# Changing a nanobody against the copper chaperone PCu(A)C

Our target was the copper chaperone PCu(A)C, from Streptomycetaceae.

Target sequence: MTRRTTVLSSAVALAAALALTGCSSGGGEPELKVSGAYMPQPVMDIAGGFLTIKNTGGSADRLTSVTSTVSDDVTMHETKGQTMRRVESFDIPAGGELELARGGNHLMFMELKKKPKQGEKVSIELHFEKTGPIEVDVPVEVPNYNPQQR

Starting nanobody, numbered sequentially along the chain: ELQLVESGGGLVQAGGSLTVSCAASGFISRINLMGWSRQAPGKERELVAAISSDFKTSYADTVKGRFTISRDNAKNTLYLQMNSLKPEDTAMYYCAAATNPDWVISVSSFEYWGQGTQVTVSG

Backbone model:
């Protein structure tokens, strides 16, 4: 499998000689897939957000920020034991995953402009160090929703 | 076990100010979420303010701009400064904490509750 490169320069002779379009190569880049997104319905002007990002690619990536139309201040938090703290990024290992779950690492949507209700969806955009932005529609669930609870 | 004890409630005239406090029996610096709720006679308990371990705050619309939540981790104490009080602010005020890292802001998120302190606003 050969990586293809798009030539945008006025080097027409080069483009004619290669006749190739560049794509991202396999094996060496992140390949991210987002799943399991949800937001328990907030009762105040702050909400939590949860999702999983799997990386089936050959290199690691990093979640560096999250944006949303419902909040101008979306922050990332890690949980260690009984304590959470804000972090500036989350690693997404090659061949691994990032899990944001209740009781664990998570997103916080601060100063909500409107409190979304169960059954609605909240649009968010995930920003990464290497991968381009990924838009996710996050379903709003009941306040006690926890898909990992048995 | 974490214990929460409220104090500072009392009778105040409308337009007045009052600070209620909540003393904790453990280090609150290790508590993900603390908050204040209130319950007026015949009404459901409602959250009025919350503050995270990294000092991010959240308020109910009915108190935003009038109430200020704060935490002093060195003193293991949570505060609610209430300004511009109205008769409808009359309620039993409860301190609450969630030591579980399960971050969701609702009444059901809080594992620990104090006994409450009465705030009565006349006028």
């Amino acid at each position: 499998m050969t990586r293809r490169t798009t030539v945008l320069s006025s080097a027409v002779a080069l483009a004619a000689a290669l006749a190739l379009t560049g794509c991202s190569s396999g094996g060496g880049e992140p390949e991210l897939k987002v799943s399991g997104a949800y937001m328990p319905q907030p009762v105040m002007d702050i909400a939590g957000g949860f999702l999983t990002i799997k990386n089936t690619g050959g290199s690691a990536d990093r979640l560096t920020s999250v944006t949303s139309t419902v909040s101008d201040d979306v922050t990332m938090h890690e949980t260690k034991g009984q304590t959470m703290r804000r972090v500036e990024s989350f690693d997404i290992p090659a061949g691994g995953e990032l899990e944001l779950a209740r009781g664990g690492n998570h997103l916080m949507f601060m100063e909500l402009k409107k409190k979304p209700k169960q059954g609605e969806k909240v649009s968010i955009e995930l920003h990464f160090e290497k991968t381009g932005p990924i838009e996710v529609d996050v379903p709003v669930e009941v306040p006690n929703y926890n898909p990992q609870q048995r | 076990e974490l214990q929460l004890v409220e104090s500072g409630g009392g009778l105040v005239q409308a337009g007045g100010s009052l600070t209620v406090s909540c003393a904790a029996s453990g280090f609150i610096s290790r508590i993900n979420l603390m908050g204040w709720s209130r319950q007026a006679p015949g009404k459901e308990r409602e959250l009025v303010a919350a503050i995270s371990s990294d000092f991010k705050t959240s308020y109910a619309d009915t108190v935003k701009g009038r109430f200020t939540i704060s935490r002093d981790n060195a003193k293991n104490t949570l505060y609610l400064q209430m300004n511009s009080l109205k008769p409808e602010d009359t309620a039993m005020y409860y301190c609450a904490a969630a030591t579980n890292p399960d971050w969701v802001i609702s009444v059901s998120s809080f594992e620990y509750w104090g006994q409450g302190t009465q705030v009565t606003v006349s006028g």

Every structure and outcome here came from a model's prediction, and none from an experiment.

## 1. S58→H

We began in the binder's CDR2 loop. Carrying S58→H, the binder was predicted to attach to the target less firmly. Neither version had a reliable placement on the target, so we had no contacts to explain why.

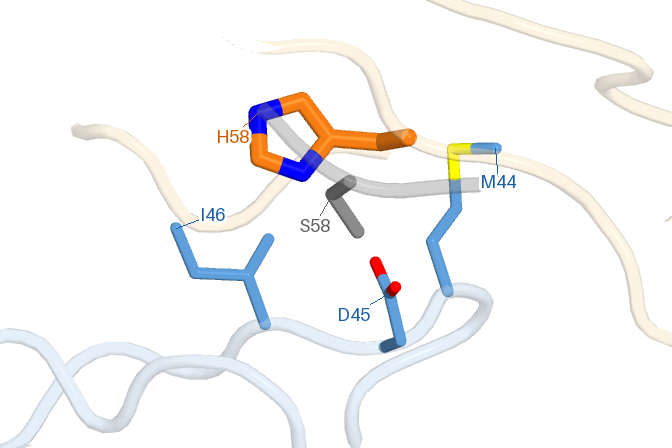
S58→H near target M44, D45 and I46, with the old side chain gray, the new one orange and target residues blue. Here and below, any dashes link polar atoms that lie close in one sampled model; the description keeps to bonds found in a majority of the models.

## 2. T99→N

If tested, T99→N in CDR3 was expected to come out level with the parent sequence, meaning the best design so far. One small polar side chain replaced another, the placement stayed uncertain, and threonine remained.

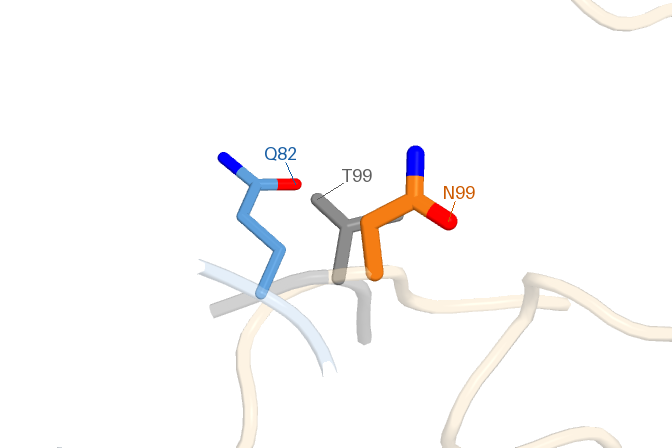
T99→N beside target Q82.

## 3. D102→S

Given D102→S, also in CDR3, the variant was expected to fall short of the parent sequence in binding. A negative charge was gone, but without a dependable pose we could not tie it to any partner.

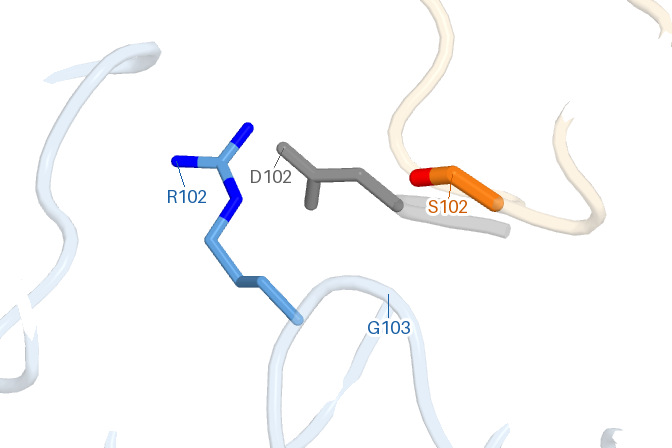
D102→S with target R102 and G103.

## 4. S106→T

With S106→T in CDR3, the binder was predicted to attach far more firmly, and the change was kept. Now we had a credible pose, in which binder T106 rested against target loop residues P143 and N144.

Why would one methyl group matter so much? Threonine keeps serine's hydroxyl while adding surface and restricting the backbone, so it may have both improved the fit and steadied CDR3.

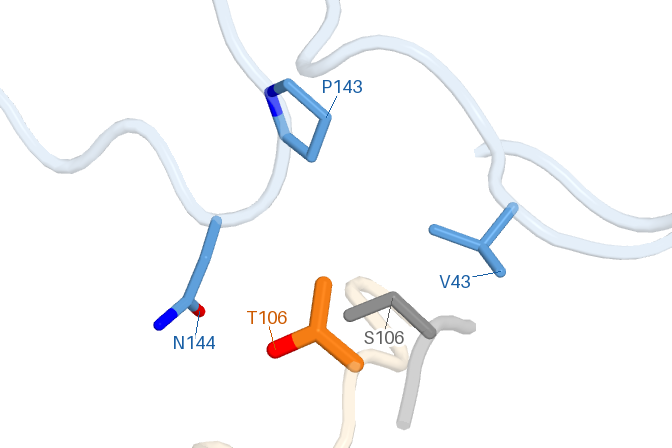
S106→T alongside target V43, P143 and N144.

## 5. Y59→D, D102→K and V104→T

Tested together, Y59→D in CDR2 and D102→K and V104→T in CDR3 were expected to finish far behind the parent sequence. The binder no longer had a clear placement.

Consider what had been there. The backbone of binder Y59 had hydrogen-bonded to target D45. Binder D102 had formed a salt bridge with target R102, and binder V104 had nestled against target P40, F50, R102 and N144. The changes plausibly brought like charges together twice and put a hydroxyl on a greasy patch, though we could not divide the blame.

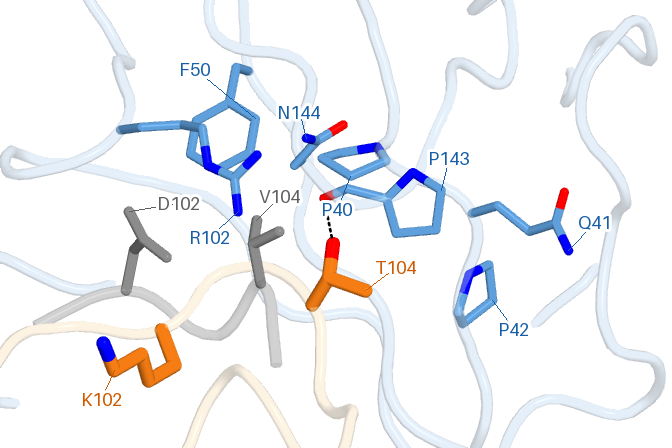
V104→T and D102→K among target residues including P40, F50, R102 and N144.

## 6. S58→A, P101→V and S108→D

Given S58→A in CDR2, with P101→V and S108→D in CDR3, the variant was expected to surpass the parent sequence in binding. All three were carried forward.

Binder A58 still lay against target M44 and I46, but gave up serine's hydrogen bonds to target D45. Binder V101 only grazed target M84, where proline had touched target T79 and made a backbone hydrogen bond to it. Binder D108 lost serine's hydrogen bond to target N144. Elsewhere, binder K64 gained contact with target D45. These were mostly losses, so the contacts did not explain the improvement.

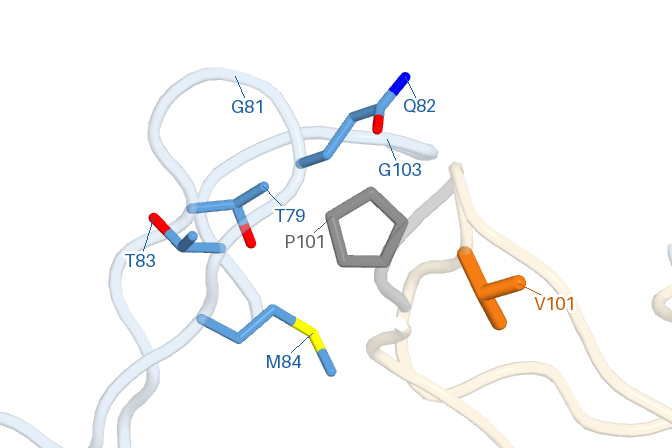
P101→V near target residues including T79, M84 and G103.

## 7. N100→L

Carrying N100→L in CDR3, the binder was predicted to hold the target far more firmly, and this became the parent sequence. Asparagine had found no lasting partner, whereas leucine settled against target M84. Methionine offers a flexible, nonpolar surface, and covering it with leucine probably accounted for the gain.

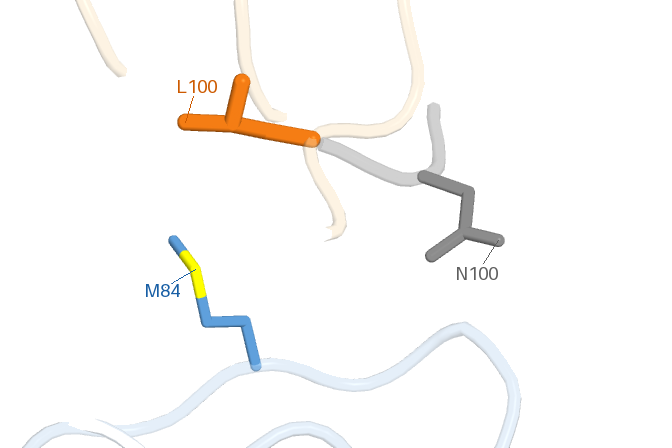
N100→L at target M84, with the old binder laid onto the new pose.

## 8. V104→W

In a test, V104→W was expected to come out far behind the parent sequence. Like valine, tryptophan touched target P40, F50 and R102. It also reached target A47, G48, H106 and M108 and added a backbone hydrogen bond to target R102.

So what was the price? In the parent sequence, binder V101 had by now made contact with target T79 and G103, including a backbone hydrogen bond to T79. Here it lost those and met target M84 instead. The bulky ring probably won its contacts by displacing the loop.

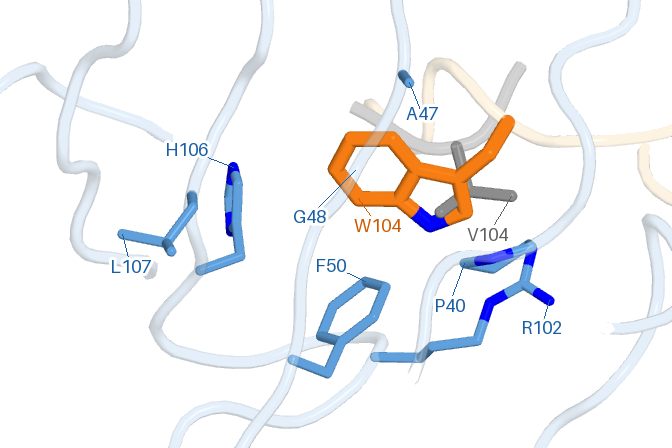
V104→W amid target residues including P40, G48, F50, R102 and H106.

## 9. W103→S

Given W103→S in CDR3, predicted binding fell far short of the parent sequence's. Tryptophan had spanned target I46, H77, M84, H106 and M108, with its backbone hydrogen-bonded to that of target G48. Serine kept only target H106.

The effects spread. Binder K56 lost target M108, and binder V101 again traded target T79 and G103 for M84, while binder D61 picked up target K115. The large ring appeared to anchor its neighbours as well as itself.

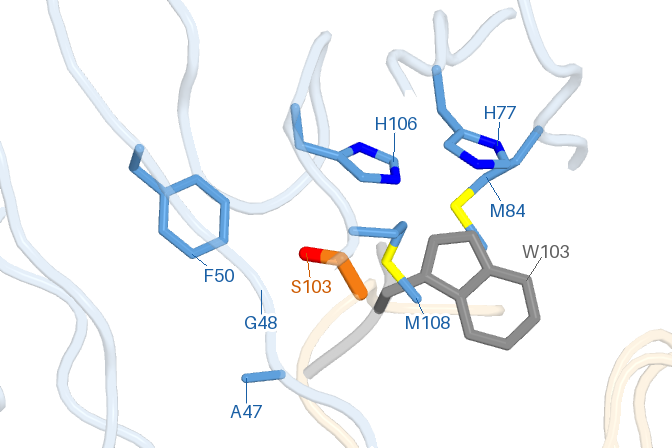
W103→S facing target residues including G48, H77, M84, H106 and M108.

## 10. D102→T

With D102→T, the modelled attachment was far weaker, and the pose became uncertain. Besides its salt bridge to target R102, the aspartate had hydrogen-bonded to the backbone of target G103 and fitted against target F50 and H106. Threonine is neutral and branched, and presumably could not stand in for that carboxylate.

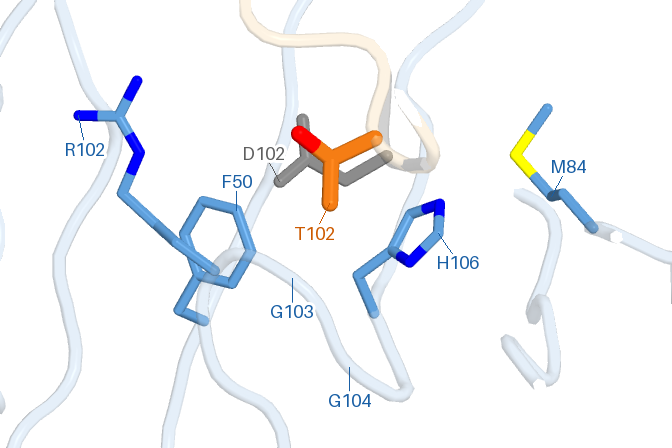
D102→T with target residues including F50, R102, G103 and H106.

## 11. V104→D

If tested, V104→D was expected to trail far behind the parent sequence. No trustworthy pose remained. You might have expected target R102 to welcome an acid, but valine had also covered target P40 and F50, where stripping water from a charge was probably too costly.

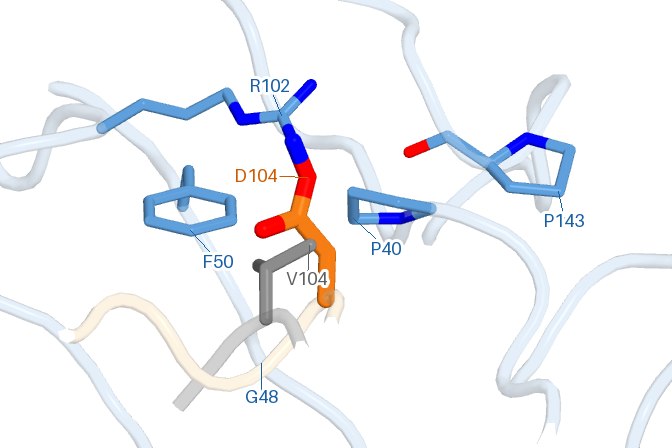
V104→D near target P40, G48, F50, R102 and P143.

## 12. V104→F

Given V104→F, the variant was expected to fall far below the parent sequence in binding. Phenylalanine kept target F50 and R102 but lost P40. Binder K56 also let go of target M108, and binder V101 lost its hydrogen bond to target T79 and its contact with target G103. Together with tryptophan and aspartate, this suggested a site suited to something both nonpolar and small.

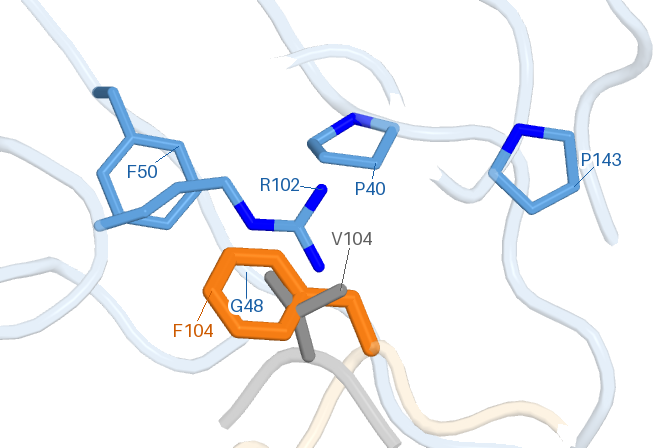
V104→F beside target P40, G48, F50, R102 and P143.

## 13. K56→T

Carrying K56→T in CDR2, the binder was predicted to attach less firmly. Lysine had lain across target M108 and M110, while threonine reached only M110. We tend to think of lysine as a charge, but here its long hydrocarbon stem seemed to be the useful part.

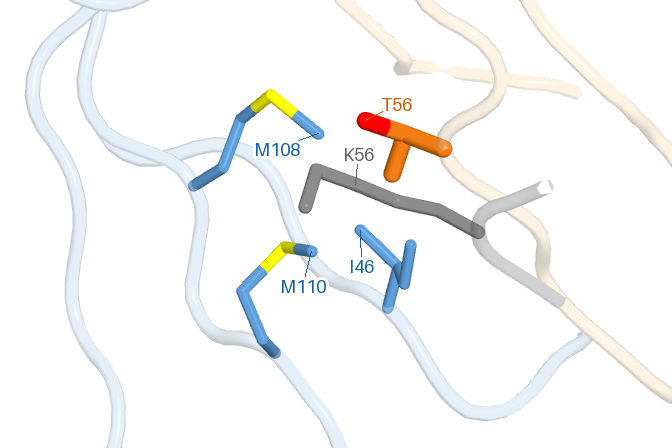
K56→T with target I46, M108 and M110.

## 14. D102→S

Tested on the current parent sequence, D102→S was expected to come out far behind it. The binder lost its well-defined pose, and serine had no charge with which to pair with target R102. Serine and threonine had now both fared poorly, which pointed to the missing carboxylate more than to threonine's branching.

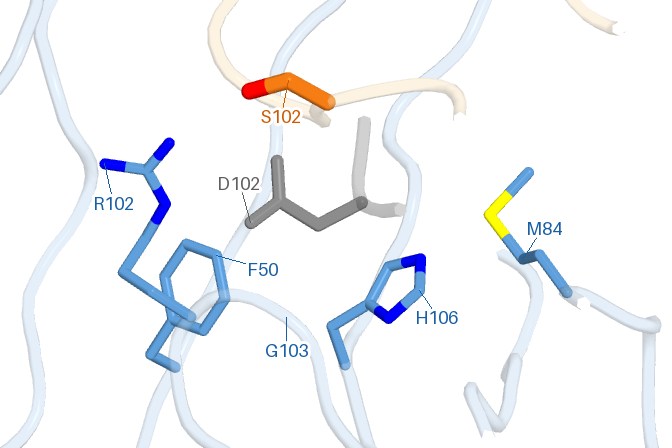
D102→S near target F50, M84, R102, G103 and H106, with the variant laid onto the earlier design's pose.

## 15. T57→W, Y59→M and I105→V

Given T57→W and Y59→M in CDR2, plus I105→V in CDR3, expected binding fell far short of the parent sequence's. Binder T57 had brushed target D45 and M110, and tryptophan brushed only M110. Binder M59 preserved the backbone hydrogen bonds to target D45, and binder V105 still met target M44. Such small differences left the large drop unexplained, and no single change could be blamed.

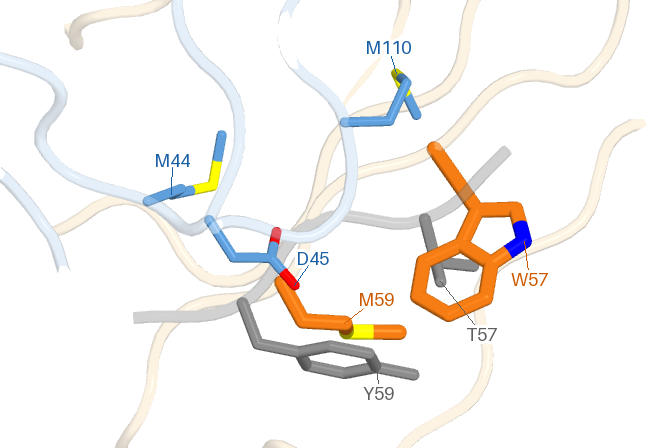
Y59→M and T57→W alongside target M44, D45 and M110.

## 16. Y59→R

With Y59→R, the binder was predicted to attach more firmly, and the change was kept. Arginine retained tyrosine's backbone hydrogen bonds to target D45, then added packing and a salt bridge with that same acid. Meanwhile, binder K64 lost its own contact and salt bridge there. Target D45 had exchanged partners, and arginine was apparently the better match.

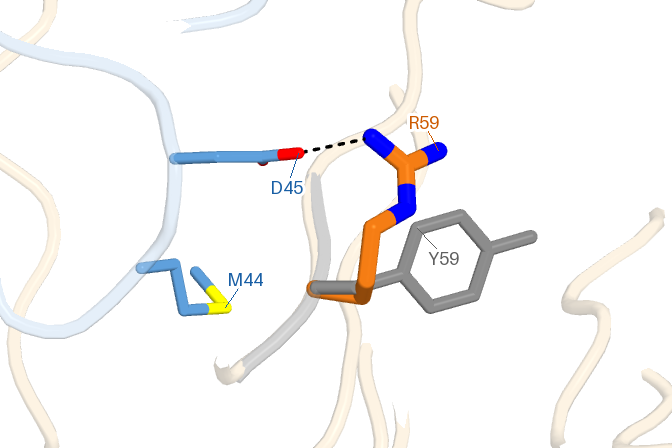
Y59→R next to target M44 and D45.

## 17. I105→W

If tested, I105→W was expected to land far behind the parent sequence. Tryptophan kept isoleucine's contact with target M44 and added I46. Binder N32 gained a hydrogen bond to the backbone of target Q82, and binder T106 reached target V43.

But binder T99 came off target Q82, binder L100 left target M84, and binder V101 lost its hydrogen bond to target T79. Once again, extra bulk seemed to have pushed CDR3 out of place.

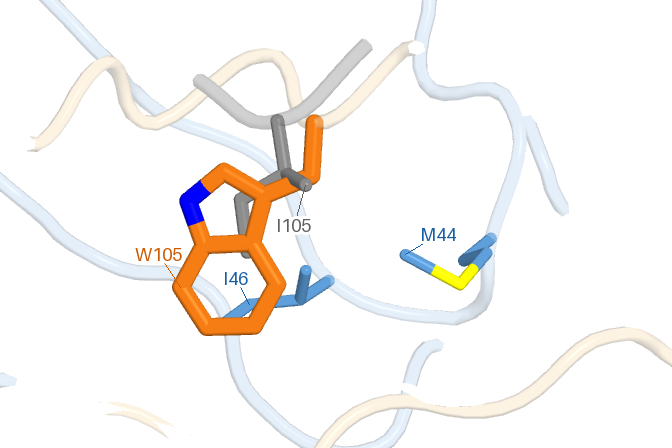
I105→W against target M44 and I46.

## What this target wanted from a binder

The best design came from trial 16. It carried S58→A, Y59→R, N100→L, P101→V, S106→T and S108→D, and was predicted to bind far better than the start, with a confidently modelled interface.

Final sequence: ELQLVESGGGLVQAGGSLTVSCAASGFISRINLMGWSRQAPGKERELVAAISSDFKTARADTVKGRFTISRDNAKNTLYLQMNSLKPEDTAMYYCAAATLVDWVITVDSFEYWGQGTQVTVSG

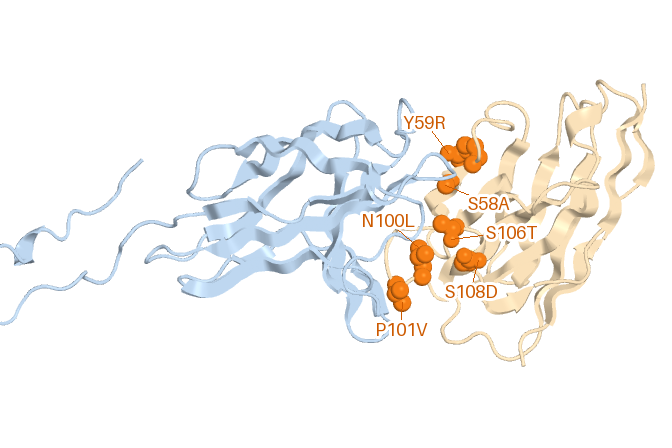
The whole final complex, with the target pale blue, the binder pale orange and side chains that differ from the start as orange spheres.

So what should you take away? The predictions favored an interface built around CDR3: a large aromatic at binder 103 against the target's methionines and histidines, an aspartate at binder 102 facing target R102, and a compact, nonpolar valine at binder 104. They also favored leucine at binder 100 on target M84, and threonine at binder 106 beside target N144. In CDR2, they preferred lysine's reach at 56, across target M108 and M110, and arginine at 59, paired with target D45.

They disfavored removing the acid at binder 102, shrinking 103 or 56, putting an acid or an aromatic ring at 104, and placing tryptophan at 105. At those last two positions, tryptophan touched more of the target, yet other CDR3 contacts were lost and predicted binding fell sharply.